Scientist: The target is a Uba ts-n domain-containing protein from Eimeriorina, possibly just one domain of it: MPEEEETTEEGLAARLKKMSGKEKVAYWCNQLLKKYKREQKDSLRVCFTTIRTYCLNAKEHPLEEKYLKIRKENNAFKTRVLPFEGALSLLEVCGFKDNGGEFLIIEGQPDGFVLGQALKFIDVILQQL

The starting antibody Fv, with heavy (HC) and light (LC) chains each numbered sequentially, is: VH: QVQLVQSGAEVKKPGASVKVSCKASGYTFTSYSIHWVRQAPGQGLEWMGWINTNNGNTNYAQKFQGRVTMTRDTSISTAYMELSRLRSDDTAVYYCARAVFYLGKFTTIYFEYWGQGTLVTVSS VL: DIQMTQSPSSLSASVGDRVTITCRASQSIENELNWYQQKPGKAPKLLIYAAKKLQSGVPSRFSGSGSGTDFTLTISSLQPEDFATYYCQQDGTIEFTFGQGTKVEIK

Backbone model:
Amino acid sequence: MPEEEETTEEGLAARLKKMSGKEKVAYWCNQLLKKYKREQKDSLRVCFTTIRTYCLNAKEHPLEEKYLKIRKENNAFKTRVLPFEGALSLLEVCGFKDNGGEFLIIEGQPDGFVLGQALKFIDVILQQL
Amino acid sequence: QVQLVQSGAEVKKPGASVKVSCKASGYTFTSYSIHWVRQAPGQGLEWMGWINTNNGNTNYAQKFQGRVTMTRDTSISTAYMELSRLRSDDTAVYYCARAVFYLGKFTTIYFEYWGQGTLVTVSS
Amino acid sequence: DIQMTQSPSSLSASVGDRVTITCRASQSIENELNWYQQKPGKAPKLLIYAAKKLQSGVPSRFSGSGSGTDFTLTISSLQPEDFATYYCQQDGTIEFTFGQGTKVEIK
């Protein structure tokens, strides 16, 4: 299938803006696989496992504030997730947004459908890594 | 060649537990998830959950949360489903199924191979 | 949770008839829909995946169509071995669900 190559950051941003949440989950999961699977497979597996935990906690505990935020200075987050380009974007699609404070935060009601899509995609990946 | 062979039929009383096994052969067990689907007599199919056979992670349908446990033993290529606090409406045929995953623009998950089914009868 | 509604719940048809079964999802699942055939006493058998893709070994008289919320399984010329119950199943999110089934009977 022909896909237009992205020639600028503006082209990528425009393309992402047109995507549904499900499409963005797929995009960022595939980007993480493309960039890191060959050379950093074990660390990538840990990254996806960690993101899985954040998403599952939010989906299963949507009224518990502690599960709707990720402390940016948390050592596990910094060592397992932050080194992987695209991982923050995946978390943002799942609702964990950076508002400039100490946390990535899901404000309001978590989107259980998008979280479910992320969990599905991640568990497919983890079955194969 | 791919084969999923399940344990035999069981008769249980209300309040008991049942553990059904699913032995896989003909493929690399840890490369494909195992899903559990049940079917009450004369009724449709009901998905119960899945297990990642490589790492043991599970996803359960909300209806079965707290009553179902899915496990696996990779040394003998066998998955297990245990359902506790059985009720008469848990009478069903329980199937295991191997899922196939495609990673492309979207994920696609479908049940390519199924076990023969295990009848669990819950009666007083 | 995504609900799947099949229509009709049963139908009677003759060998050679064109049969159409529909499945509706309560939310958009794009093309994440699979179709299964089940004969009495047997495990389900996959026919169609990703809404439209024919599984290997499945006769070409079976076809799938649709996307989003409305999906159709078509049997172009019903054969004696096609009398069975048919189920749709969504894989659009982590908690998969099946339609209630459509029983195809001989007329």
């Amino acid at each position: 299938m022909p896909e237009e190559e992205e020639t600028t950051e503006e082209g990528l941003a425009a393309r992402l803006k047109k995507m549904s949440g499900k499409e963005k989950v797929a995009y960022w999961c595939n980007q993480l696989l493309k960039k890191y699977k060959r050379e950093q497979k074990d660390s990538l597996r840990v990254c996806f496992t960690t993101i899985r935990t954040y998403c599952l906690n939010a989906k299963e505990h949507p009224l518990e504030e502690k599960y709707l935020k990720i402390r940016k200075e948390n050592n596990a987050f910094k060592t397992r997730v932050l080194p992987f380009e695209g991982a923050l974007s995946l978390l943002e699609v799942c609702g964990f947004k950076d508002n400039g404070g100490e946390f990535l935060i899901i404000e309001g009601q978590p989107d259980g459908f998008v979280l479910g899509q992320a969990l599905k995609f991640i568990d497919v990946i983890l079955q194969q890594l | 060649q791919v084969q999923l062979v399940q344990s035999g039929a069981e008769v249980k009383k209300p309040g008991a537990s049942v553990k059904v096994s699913c032995k896989a052969s003909g493929y690399t067990f840890t490369s494909y998830s195992i899903h559990w689907v049940r079917q009450a007599p004369g009724q449709g199919l009901e998905w119960m959950g899945w297990i990642n056979t490589n790492n043991g992670n599970t996803n359960y349908a909300q209806k079965f949360q707290g009553r179902v446990t899915m496990t696996r033993d990779t040394s003998i290529s066998t998955a297990y489903m245990e359902l506790s606090r059985l009720r008469s409406d848990d009478t069903a045929v329980y199937y295991c199924a191997r899922a196939v995953f495609y990673l492309g623009k979207f994920t696609t998950i479908y049940f390519e191979y199924w076990g023969q089914g295990t009848l669990v009868t819950v009666s007083s | 949770d995504i609900q799947m509604t099949q229509s009709p719940s049963s139908l009677s048809a003759s060998v050679g008839d064109r049969v159409t079964i529909t499945c509706r999802a309560s939310q958009s699942i794009e093309n994440e829909l699979n179709w299964y055939q089940q004969k009495p006493g047997k495990a389900p058998k996959l026919l169609i995946y990703a809404a439209k893709k024919l599984q290997s070994g499945v006769p070409s008289r079976f076809s799938g169509s649709g996307s989003g919320t409305d999906f159709t399984l078509t049997i172009s010329s019903l054969q004696p071995e096609d009398f069975a119950t048919y189920y749709c199943q969504q894989d659009g999110t982590i908690e998969f669900t099946f339609g209630q089934g459509t029983k195809v009977e001989i007329k």

Colleague: All structures and binding effects here are computed predictions, with no experimental measurement behind them.

Scientist: The first step is LC E32D, in CDR-L1. What happens?

Colleague: The model finds it more likely to bind, so it becomes the running best. Asp32 keeps the glutamate's salt bridges to target Lys22 and Lys120 and adds a hydrogen bond to Gln117. LC Asn31 also bonds to Lys22, although CDR-H2 loses contacts with target Arg52 and Asp123. The shorter acid may fit better between the lysines.

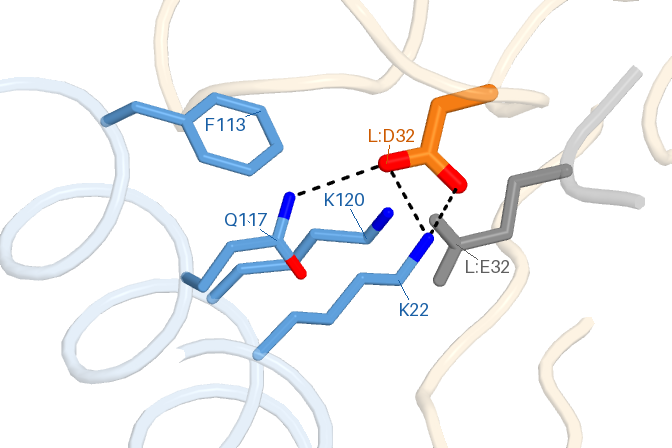
LC E32D with target Lys22, Phe113, Gln117 and Lys120; close-ups show the old side chain gray, the new one orange and target residues blue. Only one of the repeated predictions is pictured each time, with dashes for its possible hydrogen bonds; the text follows the consensus of the predictions, so the two can differ.

Scientist: What about HC S33M, in CDR-H1?

Colleague: Predicted binding is about the same, so serine stays. Methionine preserves the backbone hydrogen bond to target Gln127 and adds packing against Asp123, Val124 and Gln127. But HC Phe101 loses touch with Gln127, and LC Ile94 with Lys120, perhaps cancelling the gain.

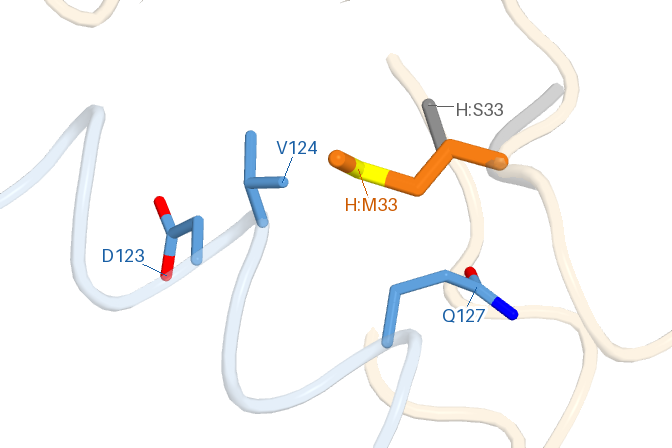
HC S33M with target Asp123, Val124 and Gln127.

Scientist: And HC T53K, in CDR-H2?

Colleague: That design is far less likely to bind, by the model, and is dropped. Thr53 hydrogen-bonds to target Gln127 through both backbone and side chain, whereas lysine merely rests against it. The backbone bonds from HC Thr30 and Ser33 to Gln127 vanish too, suggesting that the long side chain disrupts the whole network.

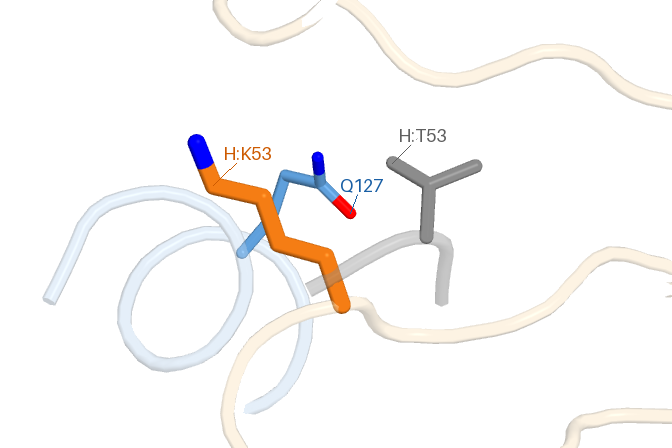
HC T53K with target Gln127.

Scientist: What does LC D91A do in CDR-L3?

Colleague: It makes binding much less likely in the model, so Asp91 remains. Alanine keeps the backbone bond to target Lys120 but cannot form the salt bridge, and HC Thr107 loses its hold on that lysine as well. Lys120 seems to need a polar partner here.

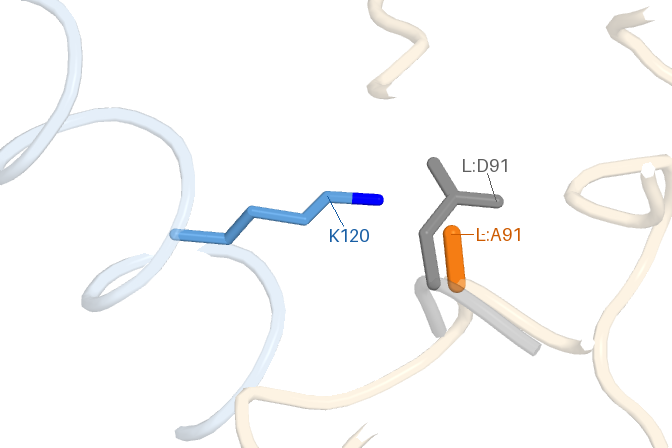
LC D91A with target Lys120.

Scientist: Back at HC Thr53, how does T53A fare?

Colleague: By the model it is less likely to bind, though the drop is smaller than with lysine. Alanine only grazes target Gln127, and both hydrogen bonds are gone. Smallness alone is apparently insufficient, which points to threonine's hydroxyl. The running best keeps Thr53.

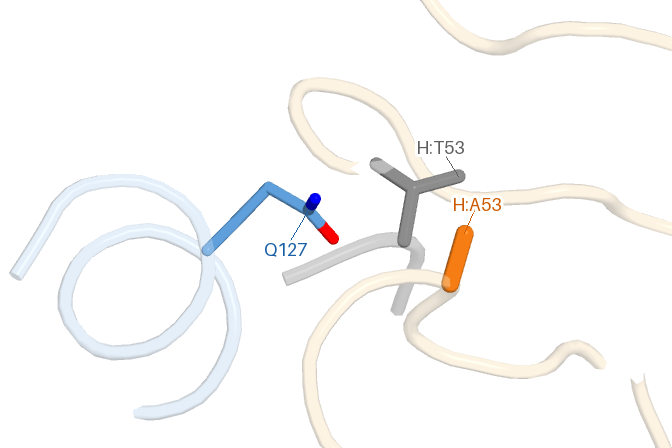
HC T53A with target Gln127.

Scientist: Next door in CDR-H2, what about HC N54K?

Colleague: This one is predicted to be more likely to bind, and it is carried forward. Asparagine bonds only to the backbone of target Leu129, while lysine reaches the backbones of Gln127, Gln128 and Leu129. A helix ends there, and its exposed carbonyl oxygens plausibly welcome a long, positively charged donor.

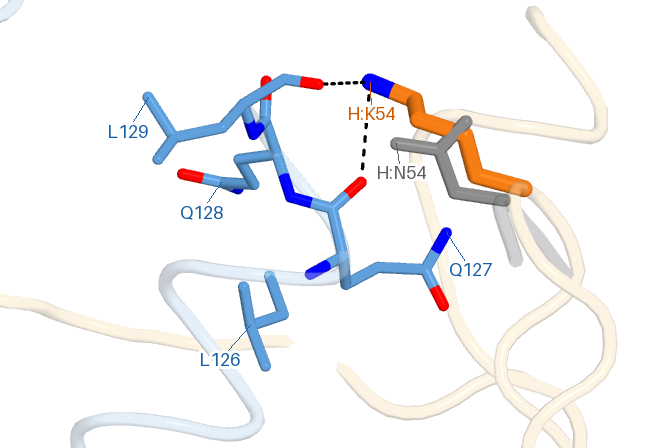
HC N54K with target Leu126, Gln127, Gln128 and Leu129.

Scientist: Suppose LC Asp91 takes the substitution D91Q.

Colleague: The model sees little difference, and the running best stands. Glutamine retains the backbone bond to target Lys120 and replaces the salt bridge with a side-chain hydrogen bond. Taken with the alanine result, this suggests that a polar link to Lys120 matters more than the charge itself.

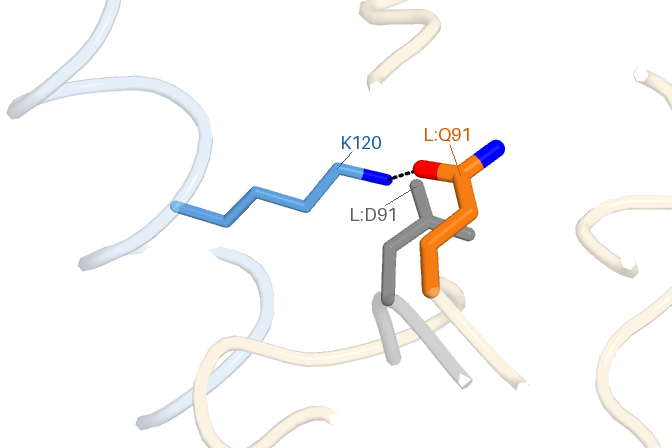
LC D91Q with target Lys120.

Scientist: How about HC T30I, in CDR-H1?

Colleague: It is about as likely to bind, by the model, and is not adopted. This position bonds to target Gln127 through its backbone, which isoleucine can also do. HC Phe101 slips off Gln127, at no evident cost.

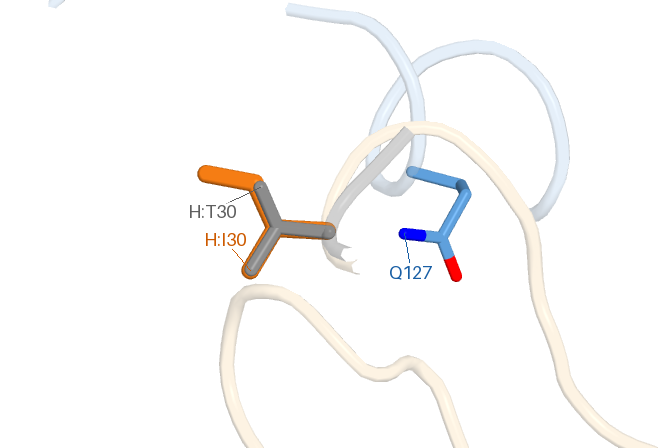
HC T30I with target Gln127.

Scientist: The next step pairs HC K54N with LC E30G, in CDR-L1. What comes of it?

Colleague: Together they leave the design less likely to bind in the model, so neither is kept. Asn54 gives up lysine's bonds to the helix end, Gly30 loses glutamate's packing against target Phe113, and LC Asn31 lets go of Lys22. The earlier gain from Lys54 suggests its removal contributes, but the glycine's share is unknown.

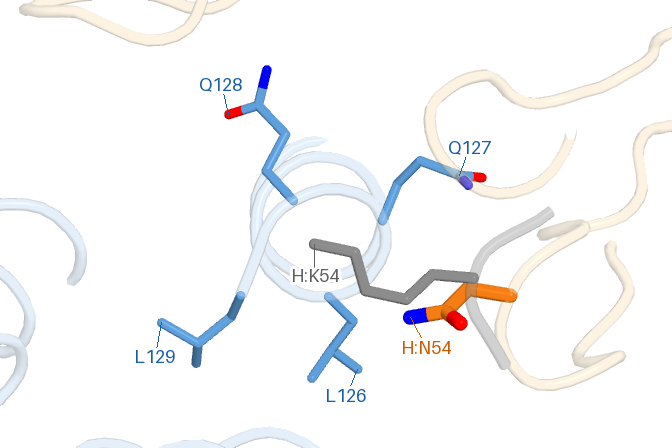
HC K54N with target Leu126, Gln127, Gln128 and Leu129.

Scientist: In CDR-H3, what does HC F106Y do?

Colleague: Predicted binding hardly changes, so phenylalanine stays. Either ring lies against target Lys22, and the added hydroxyl finds no new partner.

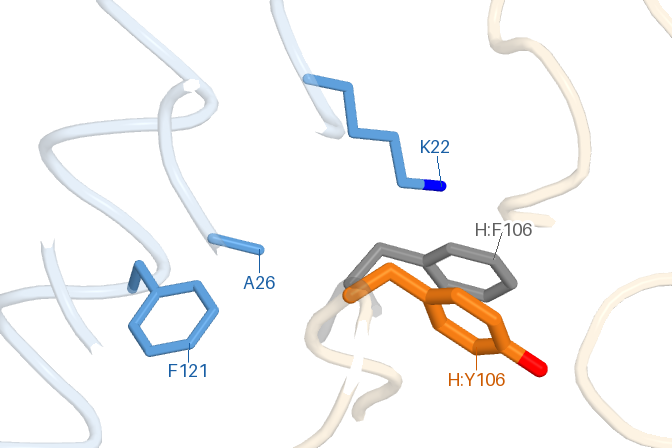
HC F106Y with target Lys22, Ala26 and Phe121.

Scientist: What if HC S33M returns alongside HC F101Y, in CDR-H3?

Colleague: The pair is more likely to bind, by the model, and both enter the running best. Met33 keeps serine's backbone bond and packs against target Val124 and Gln127. Tyr101 stays on Val124 but gives up phenylalanine's contact with Gln127. S33M alone was neutral in an earlier design, so tyrosine or the combination may be responsible; the contacts don't settle which.

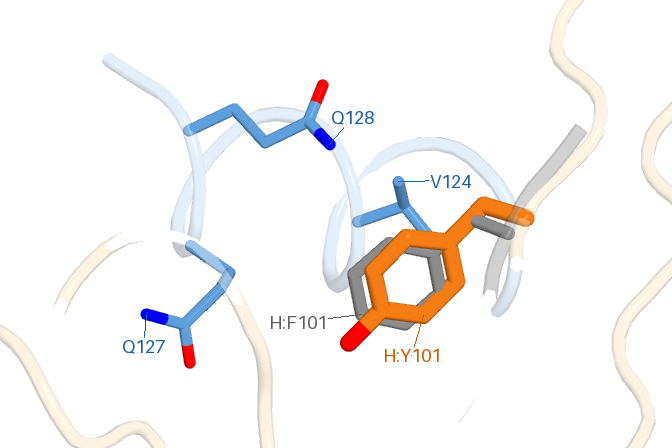
HC F101Y with target Val124, Gln127 and Gln128.

Scientist: Now take HC Y32H in CDR-H1, HC T107L in CDR-H3 and LC T93N in CDR-L3 together.

Colleague: The model rates this design more likely to bind, and all three carry forward. Leu107 keeps threonine's backbone bond to target Lys120 and its packing on Lys120 and Phe121, and also reaches Val124. His32 and Asn93, like their predecessors, only brush the target. HC Lys105 gains contact with Glu23, while HC Leu103 and Ile109 leave Val124 and HC Gly104 loses its bond to Asn30. Leucine plausibly suits this hydrophobic patch, but no substitution here is tested alone.

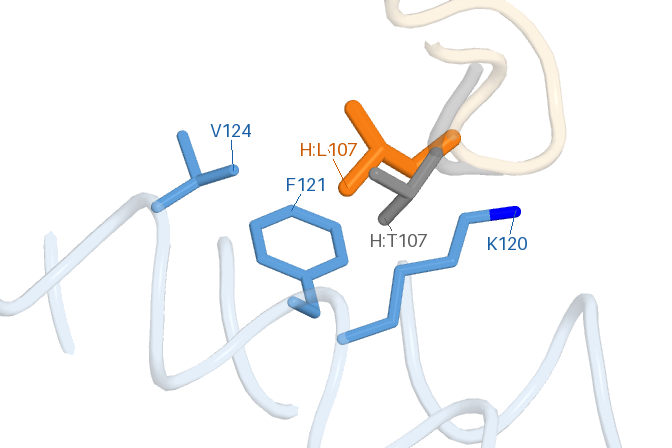
HC T107L with target Lys120, Phe121 and Val124.

Scientist: What happens with HC K105P, also in CDR-H3?

Colleague: The predicted chance of binding holds level, and lysine remains. Both residues rest against target Glu23. Lysine forms no salt bridge there, which may be why its charge is dispensable.

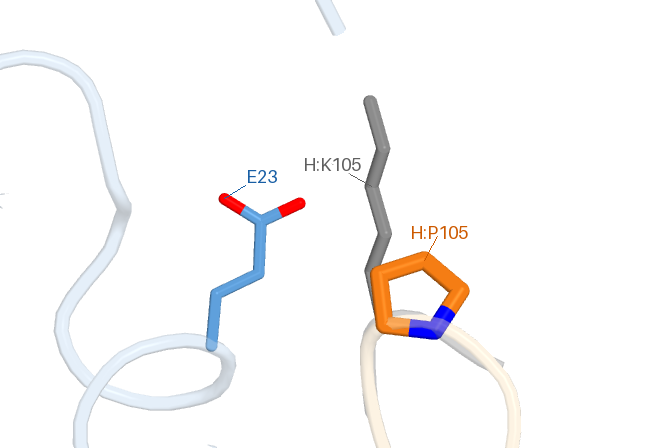
HC K105P with target Glu23.

Scientist: And HC L107Y with LC S28D, in CDR-L1?

Colleague: Binding becomes far less likely, by the model, so both are discarded. Tyr107 loses leucine's backbone bond and packing, and only skims target Lys22 and Lys120. HC Lys105 and Phe106 lose their contacts too. LC position 28 just grazes Phe113 either way. An oversized ring displacing CDR-H3 is a plausible cause, though the aspartate cannot be cleared.

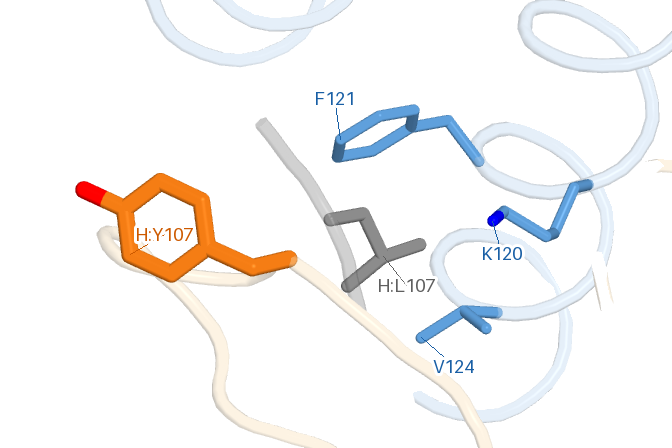
HC L107Y with target Lys120, Phe121 and Val124.

Scientist: Which design is best overall?

Colleague: The one with HC Y32H, S33M, N54K, F101Y and T107L, plus LC E32D and T93N. By the model it is far more likely to bind than the start, and its interface is confidently predicted: VH: QVQLVQSGAEVKKPGASVKVSCKASGYTFTSHMIHWVRQAPGQGLEWMGWINTKNGNTNYAQKFQGRVTMTRDTSISTAYMELSRLRSDDTAVYYCARAVYYLGKFLTIYFEYWGQGTLVTVSS VL: DIQMTQSPSSLSASVGDRVTITCRASQSIENDLNWYQQKPGKAPKLLIYAAKKLQSGVPSRFSGSGSGTDFTLTISSLQPEDFATYYCQQDGNIEFTFGQGTKVEIK

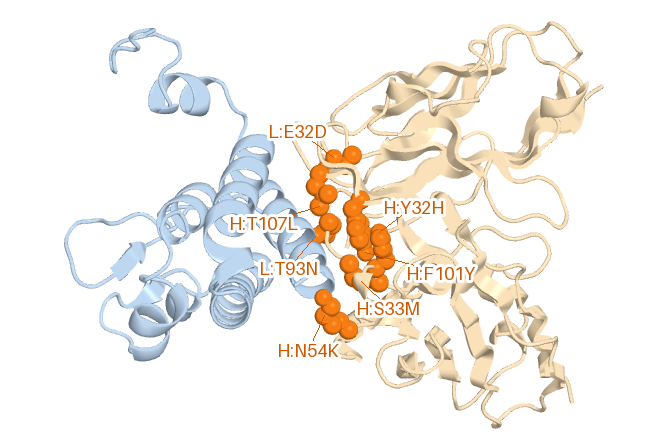
The whole final complex, with the target pale blue, the binder pale orange and side chains that differ from the start as orange spheres.

Scientist: So what does this target want from a binder?

Colleague: The predictions favor polar anchors on either side of a hydrophobic patch. Target Lys22 and Lys120 suit a short acid at LC 32, and Lys120 also wants a polar partner, aspartate or glutamine, at LC 91. Target Gln127 suits threonine at HC 53, supported by backbone bonds from HC 30 and 33, while lysine at HC 54 meets the helix end. Between them, the best design covers target Phe121 and Val124 with HC Met33, Tyr101, Leu103 and Leu107.

HC 30, 105 and 106 tolerate the substitutions tried. The predictions argue against alanine at LC 91, lysine or alanine at HC 53, and, less certainly, a bulky ring at HC 107.